# Fitting a helical minibinder to a bacterial glutaredoxin

This site on a bacterial glutaredoxin mixes several kinds of chemistry in a small space. A pair of cysteines, a leucine and a tyrosine lie among exposed loop backbone, with acidic and basic side chains close together around them. A binder has to cover the nonpolar atoms while accommodating polar groups that would otherwise face water.

Target sequence: MTLRITLYGRKECCLCDDMKKIVAQVISGIAAEVQEIDVDSLPDLQQQFGGEVPVLFINGRKAFKYRVEAKELKERIGKELRRGR

Starting 92-residue minibinder: MRELIRRFKRVLRRLRRELSRYKSEDAEDAAELIDAIIRHIERKGDVRRVRENLRQLRRHIRALVKFPELKRIGEEYVDELFRIYEEVRRRQ

Computed backbone of the complex, before any changes:
Amino acid sequence: MTLRITLYGRKECCLCDDMKKIVAQVISGIAAEVQEIDVDSLPDLQQQFGGEVPVLFINGRKAFKYRVEAKELKERIGKELRRGR
Amino acid sequence: MRELIRRFKRVLRRLRRELSRYKSEDAEDAAELIDAIIRHIERKGDVRRVRENLRQLRRHIRALVKFPELKRIGEEYVDELFRIYEEVRRRQ
């Protein structure tokens, strides 16, 4: 019910494209809020995350950077949902 | 085209090896980024959208101020990666 996924990414970023595809695949059929944020849209975001793009947050916690496999993402989502929020 | 992509991966692997000889957060981040780029290339067979990721790699290399020889070597490798990338782009 309260799965929130935030992907901090950048335009023209092949790793960002790859991560988006894995996220979409894994959350198919799951109720989730997904937000994609371009770190270059705000100076503060570029400063905070520009060296780690892509980076994925799940329910406010940093979970993965640069790359994730579907199995790892499924397991992490399950863990976050069990924490309850 | 295949030869250029093979050279690109080879340069990435050589830089990856150099970085692994040093204990530094920037070297470790650069190595992790290289691993992700190589996996992308192996999956997709091209480097067309890698420009921004190479810029990221260059930032990590430039931050290696505590290891000036690694920084110098890494900058040479990144320059070569950009040269190969530009050649691949021209052929498309």

All structures and outcomes here came from computational prediction, and no binding was measured. Each mutant was made from, and compared with, the best design up to that point, called the working design.

## Arg43Glu

Arg43, on the binder's second helix, sat near another positive charge, the target's Arg67. With glutamate in its place, predicted affinity increased, and the edit was kept. Glu43 formed a salt bridge with Arg67, which probably outweighed its proximity to the target's Glu69.

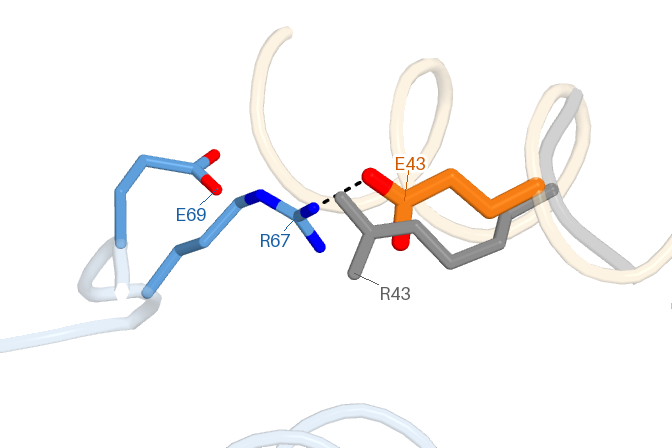
Arg43Glu beside target Arg67 and Glu69, with the old side chain gray, the new one orange and target residues blue. Each close-up shows one of several predicted models, with close polar atoms joined by dashes; only those that persist from model to model count as bonds in the text.

## Glu43Tyr

Tyrosine replaced the binder glutamate paired with target Arg67. This mutant scored below the working design. Tyr43 found no lasting partner, so the lost salt bridge was the likely cost.

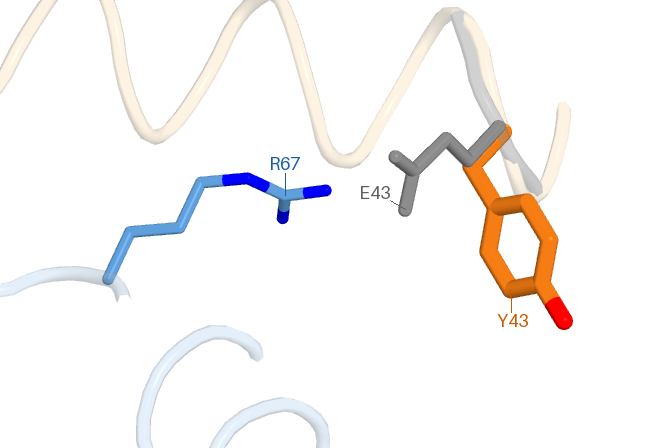
Glu43Tyr near target Arg67.

## Ala36Val + Glu52Arg

Binder Ala36, on helix 2, rested against target Leu15 and Tyr66, while binder Glu52, on helix 3, lay along target Arg10 and Glu12. Changing them to valine and arginine decreased predicted affinity sharply. The binder could no longer be placed reliably, leaving no contacts to show which edit was responsible.

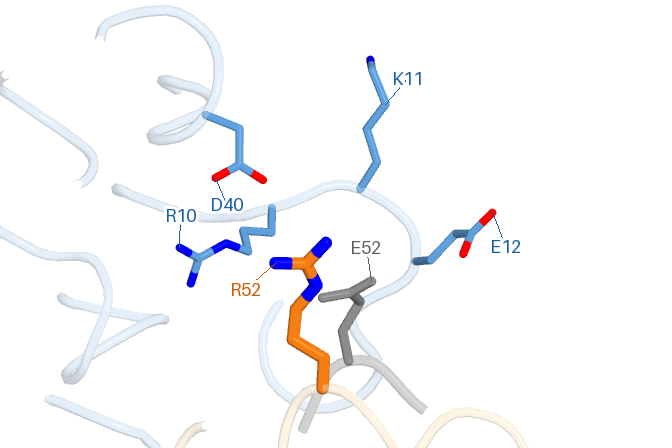
The Glu52Arg edit with target Arg10, Lys11, Glu12 and Asp40.

## Ala36Val

Here valine alone replaced the alanine facing target Leu15 and Tyr66. The mutant scored far below the working design, again without a dependable binding arrangement. Valine's branched side chain probably needed more room than this spot offered. That was enough to account for the double mutant's result, leaving the effect of Glu52Arg unknown.

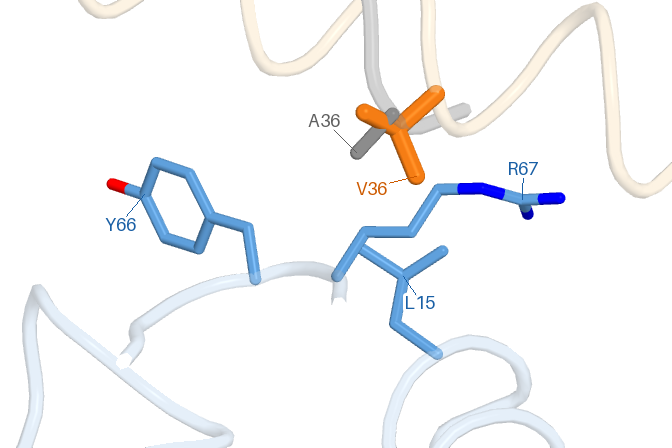
Ala36Val among target Leu15, Tyr66 and Arg67.

## Asn53Tyr

On binder helix 3, Asn53 hydrogen-bonded to the backbone of target Cys14 and touched Leu15. A tyrosine there was expected to hurt. The ring lay against target Cys13, Cys14 and Leu15, but the hydrogen bond disappeared and binder Val50 lost touch with Cys14. Added bulk apparently could not replace a well-placed amide.

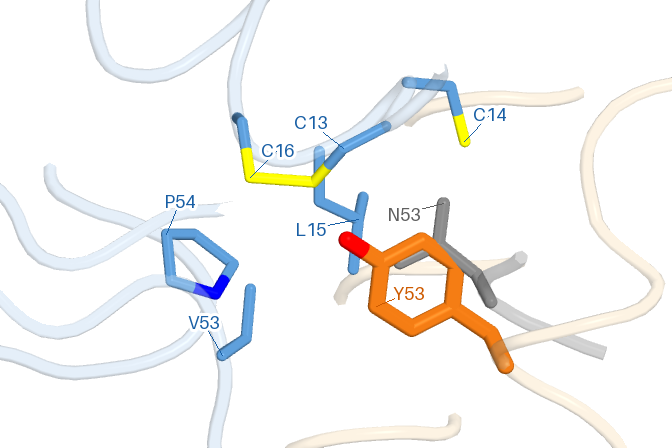
Asn53Tyr with target Cys13, Cys14, Leu15 and their neighbors.

## Ile37Leu + Arg39Ile

Both edits fell on binder helix 2. Ile37 only grazed target Leu15, while Arg39 leaned on the like-charged target Arg67 and bridged to Glu69. Together, the edits increased predicted affinity and were carried forward.

Leu37 settled against Leu15, and Ile39 kept the Arg67 contact without a positive charge. Binder Asn53 and Gln56 also gained contacts with target Cys13 and Gly51, respectively. Closer packing, reduced repulsion or both could have contributed.

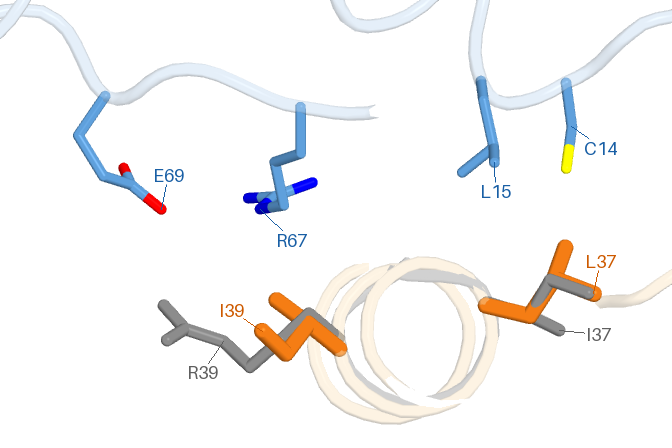
Ile37Leu + Arg39Ile with target Cys14, Leu15, Arg67 and Glu69.

## Asn53Trp

Tryptophan replaced binder Asn53, which touched target Cys13 and Leu15 and bonded to the Cys14 backbone. Predicted affinity decreased steeply. Trp53 contacted all three residues, but its hydrogen bond went to the backbone of target Val53. Binder Ala36 lost its Leu15 contact, and binder Arg49 its backbone bond to Cys14. As with tyrosine, a large ring seemed to displace its neighbors.

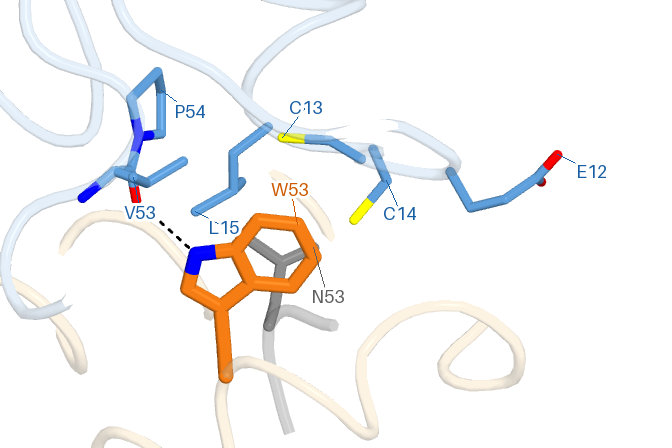
Asn53Trp with target residues including Cys13, Cys14, Leu15 and Val53.

## Glu43Lys

Binder Glu43, paired with target Arg67 and close to Glu69, became lysine. The mutant scored about level with the working design, and Glu43 stayed. Lys43 had swapped partners, bridging to Glu69 while sitting near Arg67. A salt bridge to either residue may suffice, and neither arginine nor tyrosine had made one from this position.

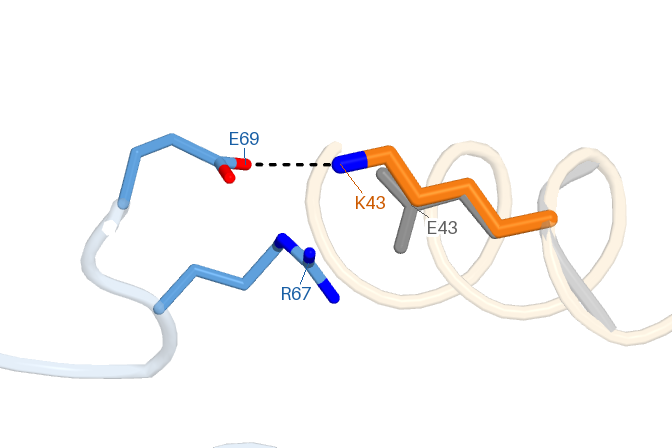
Glu43Lys beside target Arg67 and Glu69.

## Arg49Met

Arg49, in the binder loop between helices 2 and 3, formed salt bridges with target Glu12 and Asp17. It also touched Cys14 and shared a backbone hydrogen bond with it. Substituting methionine decreased predicted affinity. Met49 kept the Cys14 interactions and touched Glu12, and binder Glu52 gained a bridge to target Arg10. The loop's own salt bridges were gone, however, and a nonpolar chain may have suited these charged surroundings poorly.

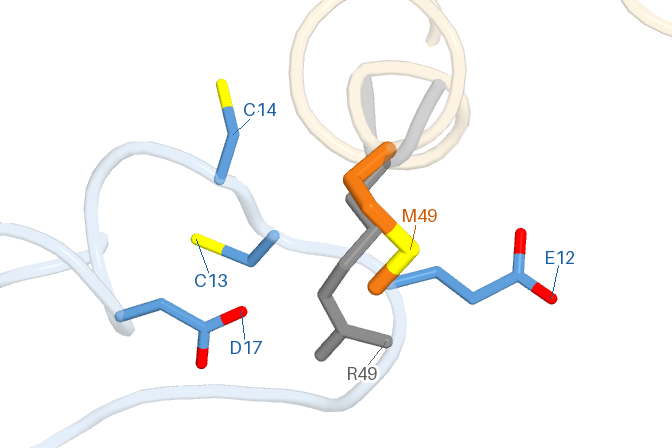
Arg49Met with target Glu12, Cys13, Cys14 and Asp17.

## Arg49Ile

The same arginine, with its links to target Glu12, Cys14 and Asp17, was changed to isoleucine. This edit was also expected to hurt. The Cys14 interactions survived and binder Glu52 again paired with target Arg10, but hydrophobic character once more seemed a poor substitute for charge.

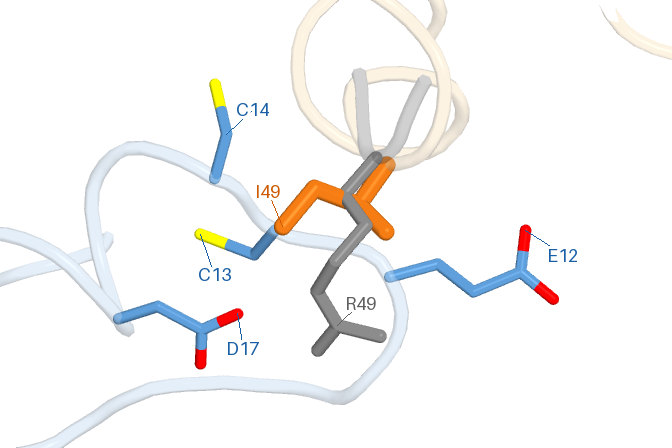
Arg49Ile with target Glu12, Cys13, Cys14 and Asp17.

## Arg59His

Arg59, on binder helix 3, bonded to the backbone of target Gly50 while lying near target Arg10. Histidine left predicted affinity essentially unchanged and was not adopted. His59 made no persistent contact, so losing the bond and relieving the repulsion may have cancelled out.

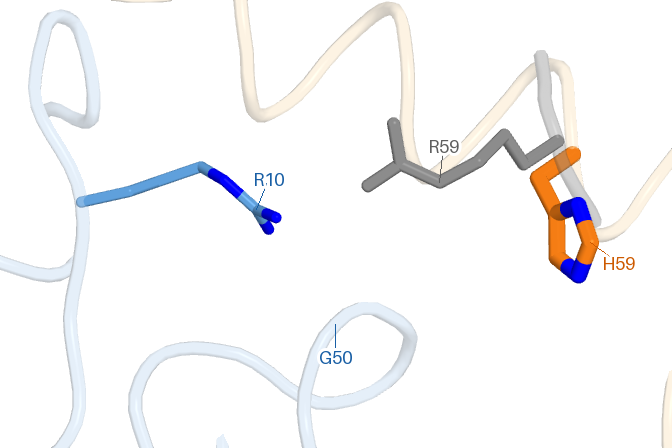
Arg59His near target Arg10 and Gly50.

## Gln56Asn

Binder Gln56, on helix 3, touched target Gly51 and hydrogen-bonded to the backbones of Gly51 and Val53. The asparagine mutant scored above the working design and replaced it. Asn56 stayed against Gly51 and bonded to the Gly50 backbone. Meanwhile, target Arg10 gained a salt bridge with binder Glu52 and was no longer close to binder Arg59. The shorter amide may have let the helix sit more favorably.

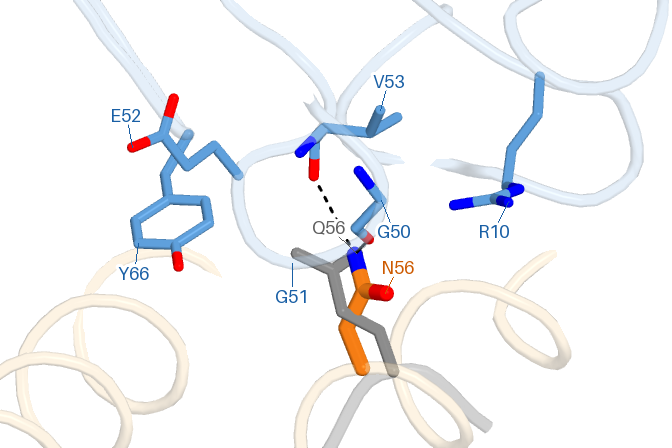
Gln56Asn with target residues including Arg10, Gly50, Gly51 and Val53.

## Leu37Ile

Binder Leu37, nestled against target Leu15, was returned to isoleucine while Ile39 remained. A large decrease in predicted affinity followed. Ile37 hardly reached Leu15, and a salt bridge between binder Arg89 and target Glu12 vanished. Because these side chains are isomers, shape was the likely cause: leucine branches farther from the backbone. The result also suggested that Leu37 had mattered in the earlier paired edit.

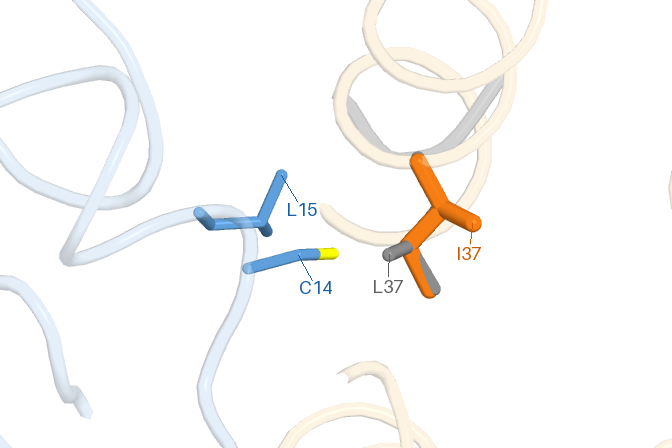
Leu37Ile beside target Cys14 and Leu15.

## Arg49Asp

Binder Arg49 now bridged to target Asp17, touched Cys14 and made backbone bonds with Cys13 and Cys14. Reversing its charge with aspartate was expected to help, and the edit was kept.

Asp49 retained only the packing against Cys14. Several other contacts with target Glu12 and Cys13 disappeared, while binder Asp29 gained a hydrogen bond and packing with target Tyr66, despite nearing target Glu52. These contacts did not clearly explain the gain. Given methionine and isoleucine, the loop may prefer a charged residue without needing a salt bridge.

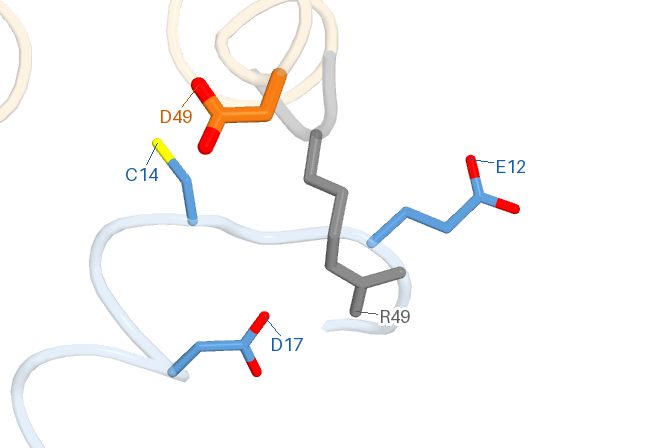
Arg49Asp with target Glu12, Cys14 and Asp17.

## Glu32Asp + His60Ile

Glu32, on binder helix 2, bridged to target Lys65 and touched Tyr66. His60, on helix 3, hydrogen-bonded to Tyr66 and the target's Gly51 backbone. With aspartate and isoleucine in their places, the mutant scored about the same, and neither edit was retained. Asp32 kept only the Tyr66 contact, and Ile60 merely brushed that ring. The lost bonds may have been worth little, or the edits may have offset each other.

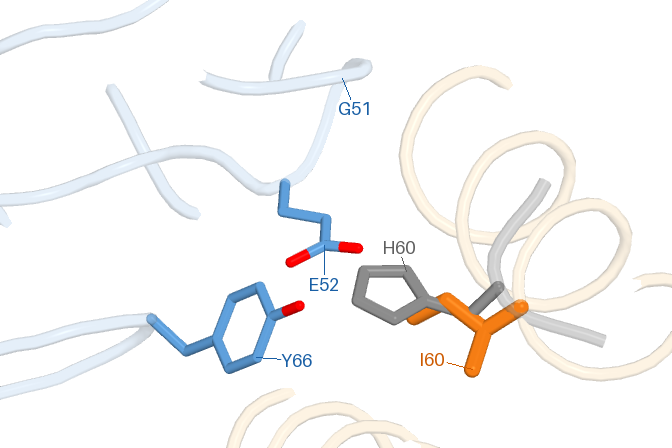
The His60Ile edit with target Gly51, Glu52 and Tyr66.

## His40Glu

His40, on binder helix 2, lay across target Cys14, Leu15 and Asp18 and hydrogen-bonded to Asp18. Glutamate put the mutant far below the working design. Glu40 gained a salt bridge with target Arg67, but it set a negative charge beside Asp18, and binder Asn53 lost its bond to the Cys14 backbone. Trading hydrogen bonds for repulsion probably outweighed the new pairing.

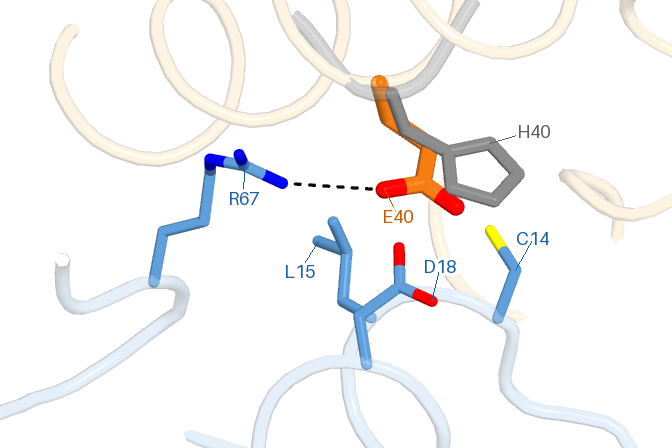
His40Glu among target Cys14, Leu15, Asp18 and Arg67.

## Ile37Leu + Arg39Ile + Arg43Glu + Arg49Asp + Gln56Asn

The best design of the series carried these five edits. It scored far above the start, with a confidently predicted interface. In this model, binder Asn56 bonded to the backbones of target Gly51 and Val53, so its exact partner in that loop was uncertain.

Final sequence: MRELIRRFKRVLRRLRRELSRYKSEDAEDAAELIDALIIHIEEKGDVRDVRENLRNLRRHIRALVKFPELKRIGEEYVDELFRIYEEVRRRQ

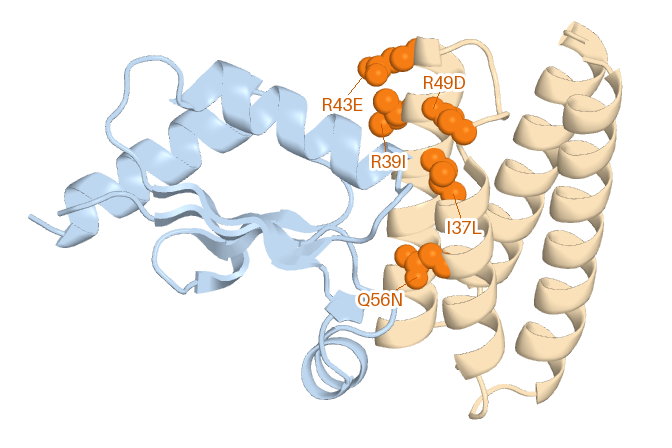
The final complex, with the target pale blue, the binder pale orange and side chains that differ from the start as orange spheres.

## What this target wants from a binder

The predictions favored a close fit around target Cys14, Leu15 and Tyr66. On the binder, that meant a small alanine at 36, leucine at 37, histidine at 40 to bond with target Asp18, and asparagine at 53 to meet the target backbone.

Around that core, they favored a salt-bridging residue at binder position 43, a short amide at 56 and a charged residue at 49, with aspartate the best tried. Isoleucine at 39 was compatible, though never tested alone. Position 59 appeared tolerant, as did 32 and 60 when changed together.

The models argued against valine at 36, isoleucine at 37, glutamate at 40, large aromatic rings at 43 or 53, and hydrophobic residues at 49. At the center of this site, they rewarded side chains that fitted without disturbing their neighbors.